# Changing a minibinder against a CBS domain protein

The target was a CBS domain-containing protein from Armatimonadota, possibly a single domain of it.

Target sequence: MSTLADATLRSVPVIDPQTSLDEAIALLEADPLQTVVLVGDEMYMGILNAAMLESSLIPAGADRATLQVGPYVRPTRPLSPETTTQEALAALERKGAPALPVVAGNVYKGVITRAELG

Starting binder, 63 residues: SLEEEIERIRNLINRGFDALNRAYDEVEEKSPKGEKEAIKKKTEIRQAVLELGEAYKELKKLE

Structure prediction before any mutation:
Amino acid sequence: MSTLADATLRSVPVIDPQTSLDEAIALLEADPLQTVVLVGDEMYMGILNAAMLESSLIPAGADRATLQVGPYVRPTRPLSPETTTQEALAALERKGAPALPVVAGNVYKGVITRAELG
Amino acid sequence: SLEEEIERIRNLINRGFDALNRAYDEVEEKSPKGEKEAIKKKTEIRQAVLELGEAYKELKKLE
Repeated sequence: MSTLADATLRSVPVIDPQTSLDEAIALLEADPLQTVVLVGDEMYMGILNAAMLESSLIPAGADRATLQVGPYVRPTRPLSPETTTQEALAALERKGAPALPVVAGNVYKGVITRAELG
Repeated sequence: SLEEEIERIRNLINRGFDALNRAYDEVEEKSPKGEKEAIKKKTEIRQAVLELGEAYKELKKLE
């Protein structure tokens, strides 16, 4: 029975709570998974994927460089090294997400996708 | 000791993040898309996560 402790994790861009929304979107668009993770002092604080960004929440006429990314990230529950491969696949499917964060203790370790779970 | 109290506070903060993560998932999964109450709850949870992150940052200054 395999767990995420045995899996290779992927890197995506990591941002902090003071990152502008404009910068976060640029990082999203450049990333092959279109995903960024918000981390503060190594602690996982949320994930943002381009397909799940609700642009309707962005104030009309706002300069995105003046908005901070924190209010737009999804602080969804991360997976852990003890999560089994089957549980991780189920989580990816249930959430409709291309990637989910993996956290050991309070420390962000990377993301998992279906490619690493094969 | 001061070290023991800092450890206790760190554990409380970590449990707080976990509880907020679970609350967020429940709202996101169980609510109809676009529901006003769900949007409000998610916004409140995001704000709480950011505030807890500031508390964690302040705790790290004591370590």

The site comprised the target's strand around M43 and M45, a loop stretch from G70 to P78, helical R94 and K95, and loop residue N106. The binder faced it with two helices. All structures and outcomes here were computed, not measured. Each step was compared with the parent, the best design up to that point.

## Step 1: D25A

The D25A variant was predicted to bind far more weakly than the parent. On the binder's first helix, D25 had hydrogen-bonded to target T76 and the backbone of R77, and formed a salt bridge with K95. Alanine can do none of this, which probably explains why no reliable complex emerged.

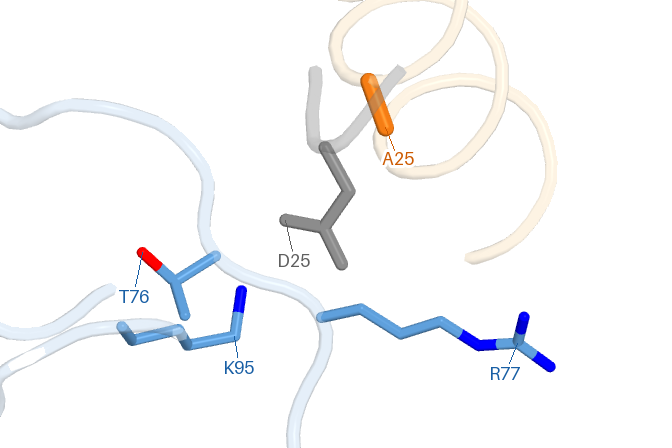
D25A is shown with target T76, R77 and K95, with the old side chain gray, the new one orange and target residues blue, as in all close-ups. In every panel, a dashed line is a polar contact in that particular model; the text follows the consensus of the predictions, so the two can differ.

## Step 2: L50V/K60L

After L50V/K60L, the binder was expected to bind much more loosely. On its second helix, L50 had rested against target G70 and P71, while K60 only grazed D41. Valine's shorter reach may have mattered, but the pose was uncertain and neither change was isolated.

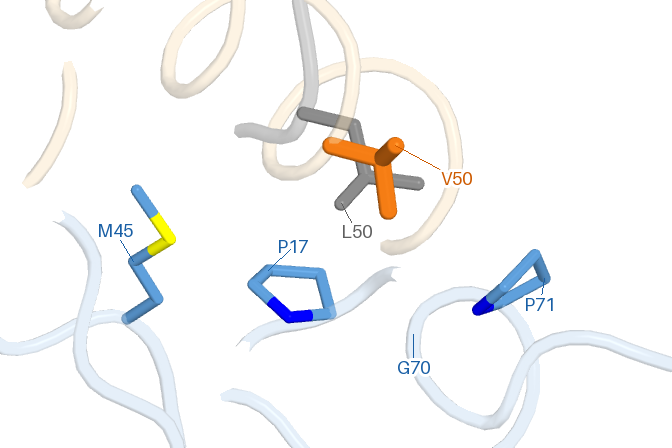
L50V is shown with target P17, M45, G70 and P71.

## Step 3: R22E/Y56Q

R22E/Y56Q sharply reduced predicted affinity and left no dependable pose. Binder R22 had lain against target R77, and binder Y56 had covered D41 and M43 while hydrogen-bonding to N106. Glutamate should suit a neighboring arginine, so the lost ring was the likelier, though unproven, cause.

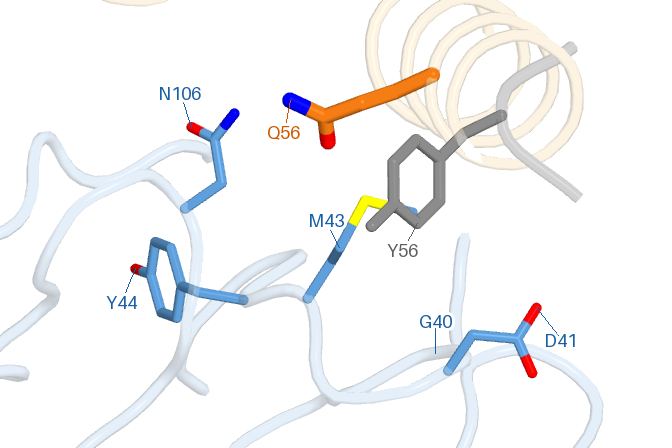
Y56Q is shown with target G40, D41, M43, Y44 and N106.

## Step 4: E29Q/E54V

E29Q/E54V was expected to weaken binding greatly. Binder E29 had paired with target R94, a salt bridge that neutral glutamine cannot make, whereas binder E54 scarcely reached target Q18. Without a trustworthy pose, the two effects could not be separated.

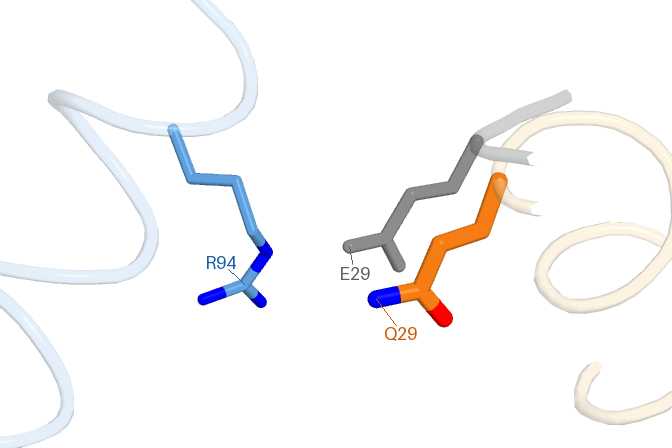
E29Q is shown with target R94.

## Step 5: V49Y

When V49Y was introduced, modelled binding declined steeply. Binder V49 had fitted against target M45 and P75. The variant found no convincing placement, perhaps because tyrosine was too large for that space.

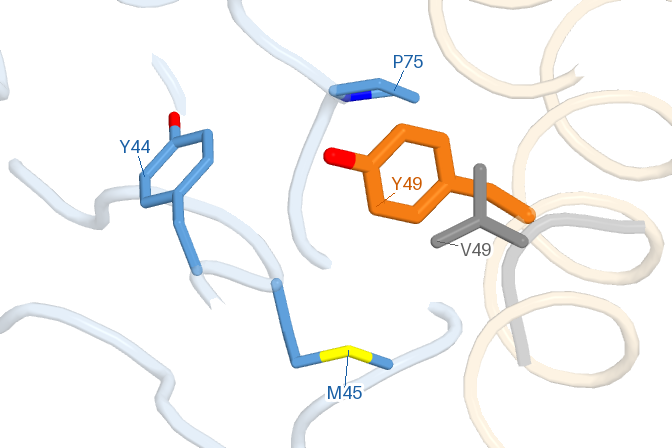
V49Y is shown with target Y44, M45 and P75.

## Step 6: D25Y

Predicted binding of the D25Y variant was far below the parent's, with no reliable pose. Tyrosine can hydrogen-bond, but its bulky, uncharged ring presumably could not reproduce aspartate's close links to target T76, R77 and K95.

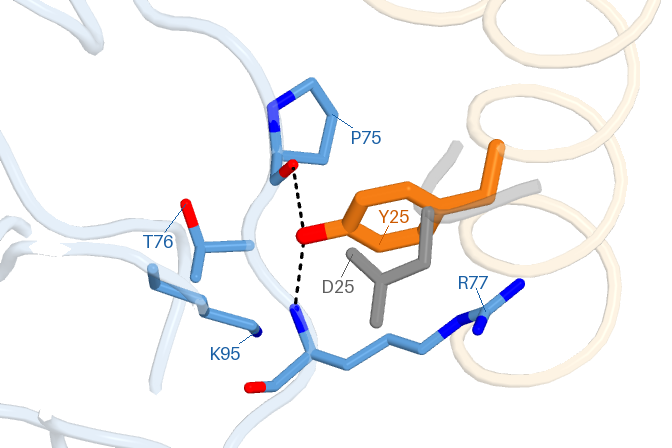
D25Y is shown with target P75, T76, R77 and K95.

## Step 7: N14Q

After N14Q, the binder was predicted to hold the target much less tightly, and its placement became uncertain. N14, on the first helix, had touched target N106. Glutamine keeps the amide and adds just one methylene, so the contacts did not explain so large a loss.

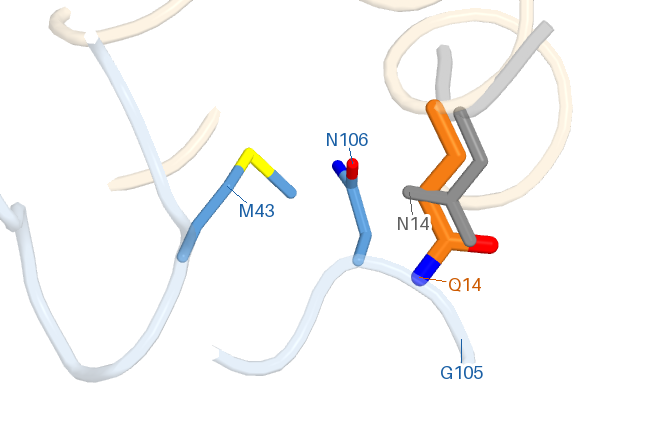
N14Q is shown with target M43, G105 and N106.

## Step 8: D25L

D25L strongly lowered computed affinity and gave no settled pose. Leucine resembles aspartate in branching but is nonpolar, suggesting that target T76, R77 and K95 needed polar partners more than filled space.

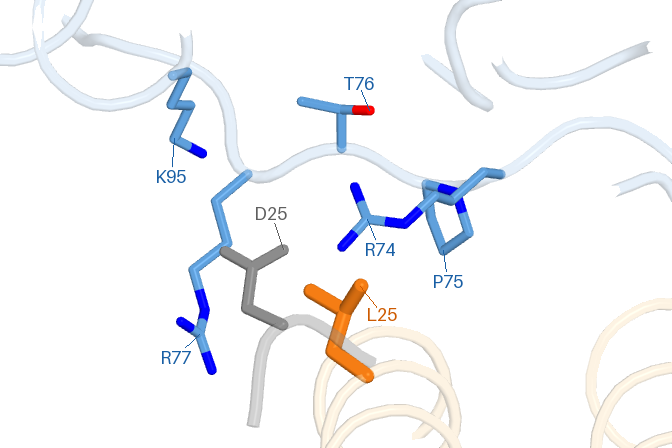
D25L is shown with target R74, P75, T76, R77 and K95.

## Step 9: F17V/D25L

F17V/D25L was predicted to weaken binding severely. In a shifted pose, binder V17 still met target M43, but L25 only brushed R74, P75 and R77, and binder N21 lost its hydrogen bond to the P75 backbone. D25L alone had already caused a large drop, so little could be concluded about valine.

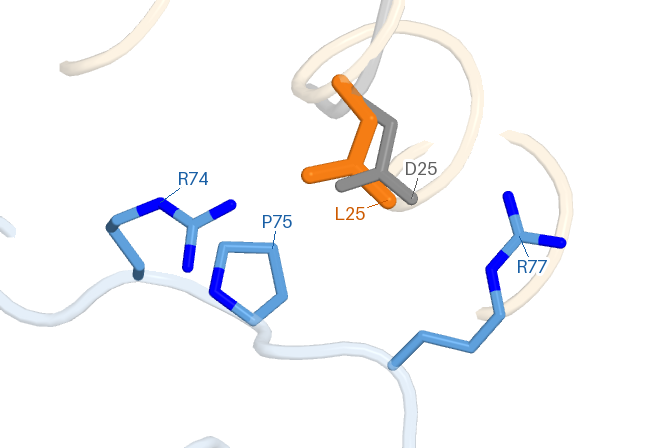
D25L is shown with target R74, P75 and R77, the old binder laid onto the new pose.

## Step 10: Y24F

With Y24F, predicted binding improved, and this variant became the parent. The ring, on the binder's first helix, lay against target R74 and P75 both before and after. Tyrosine's hydroxyl had made no hydrogen bond to the target, so removing it may have spared the cost of burying a polar group. Binder R46 also gained a hydrogen bond to the backbone of target P71, while binder L50 lost touch with that proline.

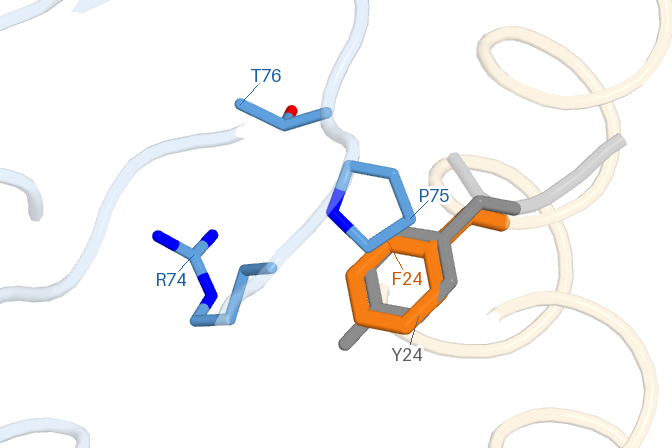
Y24F is shown with target R74, P75 and T76.

## Step 11: R46Q/Y56R

The R46Q/Y56R variant was modelled as a far weaker binder than its parent. On the second helix, Q46 kept arginine's hydrogen bonds to the backbone of target P71 and V73, but lost a salt bridge to target E54 and the packing on P71. Binder R56 still touched target M43. Backbone hydrogen bonds were apparently not enough, although either change could have been responsible.

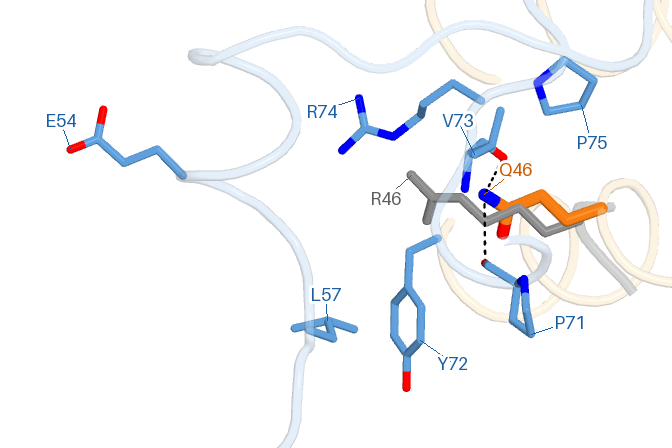
R46Q is shown with target E54, L57, P71, Y72, V73, R74 and P75.

## Step 12: N14Q/E28R

After N14Q/E28R, the binder was predicted to bind more loosely. It took a different pose, with Q14 on target P32 instead of N106, and R28 on target V14. Binder E28 had formed a salt bridge with target R74, so arginine may have been repelled there, but N14Q had also been unfavorable alone.

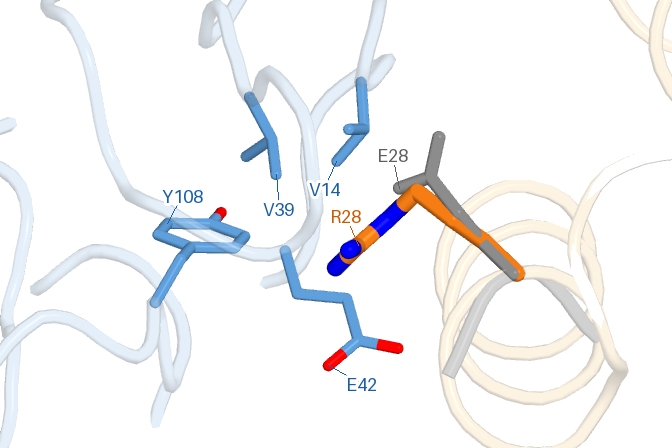
E28R is shown with target V14, V39, E42 and Y108, the old binder laid onto the new pose.

## Step 13: N21F/R22D

N21F/R22D enhanced predicted affinity and was carried forward. Binder N21 had touched target T76 and R77 and hydrogen-bonded to the P75 backbone. F21 gave up that bond but spread across target Y44, M45 and P75 through P78, a patch offering ample nonpolar surface. Binder D22 replaced a like-charge encounter with target R77 by a salt bridge, while binder D18 lost its own bridge to R77. Both changes made chemical sense, and neither was tested alone.

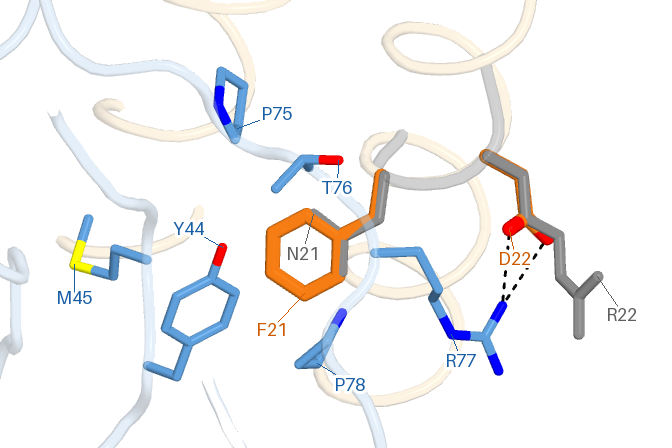
N21F/R22D is shown with target Y44, M45, P75, T76, R77 and P78.

## Step 14: N14F

N14F was expected to leave binding about unchanged, so the parent was kept. Binder F14 lost asparagine's hydrogen bond to target N106 but packed against both N106 and M43, perhaps an even trade. Since this ring fitted, size alone seemed not to explain the earlier glutamine result.

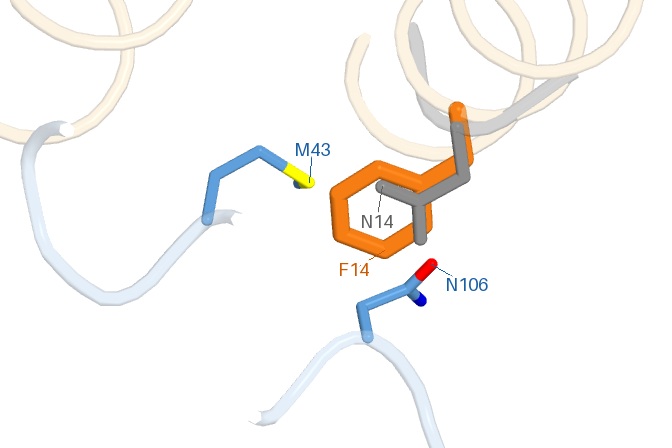
N14F is shown with target M43 and N106.

## Step 15: F17M/K33A

When F17M/K33A was introduced, computed binding improved, giving a new parent. Binder F17 had contacted target M43, whereas flexible M17 reached both M43 and M45. Binder position 33, in a loop, had no lasting target contact as either residue. Methionine's wider contact was a plausible cause, but it was not isolated, and binder R46 also moved from target P71 toward Y72 and V73.

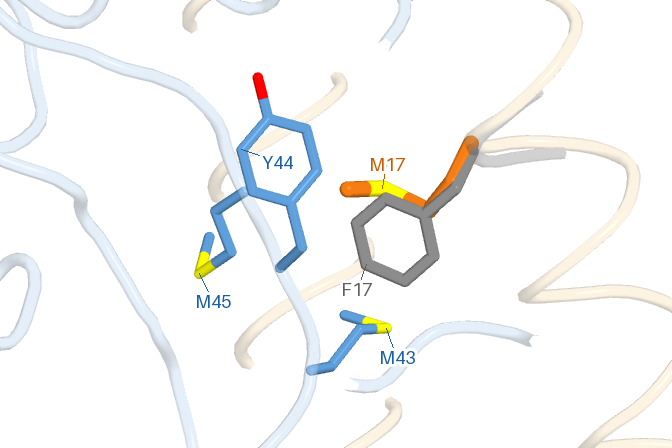
F17M is shown with target M43, Y44 and M45.

## Step 16: F24Y/D25N

The F24Y/D25N variant had weaker predicted binding than the parent. Binder Y24 still lay against target R74 and P75. Binder N25 made only a hydrogen bond to target K95, giving up the salt bridge and the bonds to T76 and R77. This fitted a need for aspartate, though the restored hydroxyl, disfavored in step 10, may have contributed.

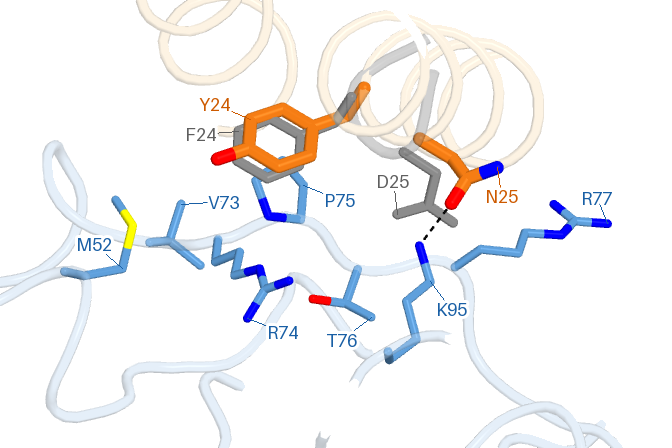
F24Y/D25N is shown with target M52, V73, R74, P75, T76, R77 and K95.

## Step 17: R46F/K60S

After R46F/K60S, the binder was expected to bind far more loosely. Binder F46 packed against target L38, G70, V73 and P75 but could not keep arginine's hydrogen bond to the V73 backbone. Binder S60 lost lysine's salt bridge to target E42, and the bridge between binder E29 and target R94 also vanished. The new packing apparently did not repay these losses.

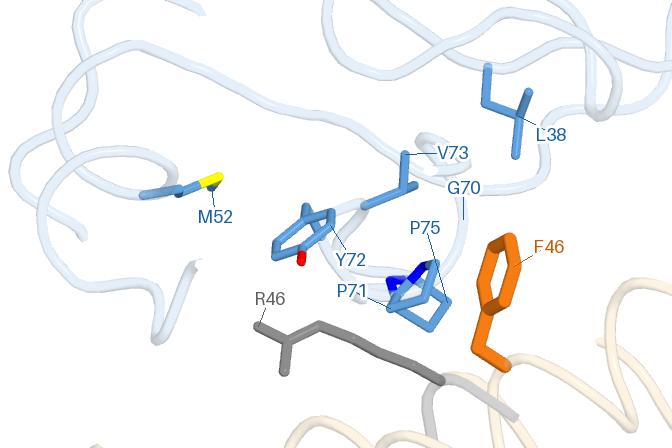
R46F is shown with target L38, M52, G70, P71, Y72, V73 and P75.

## The resulting design

The best design came from step 15 and carried F17M/N21F/R22D/Y24F/K33A. It was predicted to bind far better than the starting design, with a confidently modelled interface.

Final sequence: SLEEEIERIRNLINRGMDALFDAFDEVEEKSPAGEKEAIKKKTEIRQAVLELGEAYKELKKLE

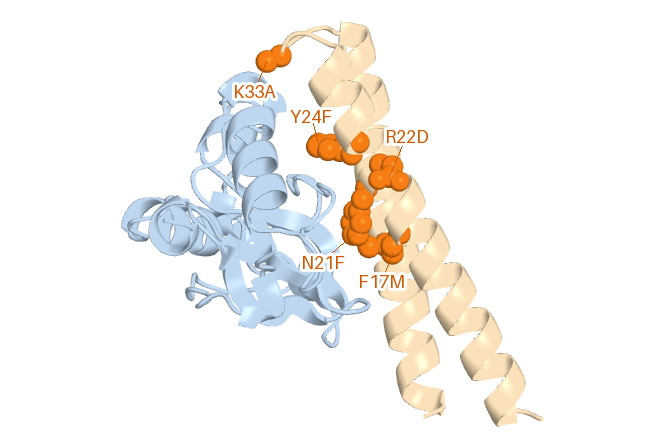
The whole final complex is shown with the target pale blue, the binder pale orange and the side chains that differ from the start as orange spheres.

## What this target wants

The predictions favored a nonpolar center on the binder: M17 against target M43 and M45, F21 between the strand and the P75 loop, F24 against R74 and P75, and a small V49 against M45 and P75. Beside it, they favored acidic binder residues D22, D25, E28 and E29, facing target R77, K95, R74 and R94 respectively. D25 had the firmest support, since every variant replacing it fared worse.

On the second helix, the predictions favored keeping R46 for the target's V73 backbone, L50 for G70 and P71, Y56 for D41, M43 and N106, and K60 for E42, though each was changed only in a pair. Binder position 14 accepted asparagine or phenylalanine. The predictions argued against glutamine at 14, tyrosine at 24 or 49, and removing the charge at 25.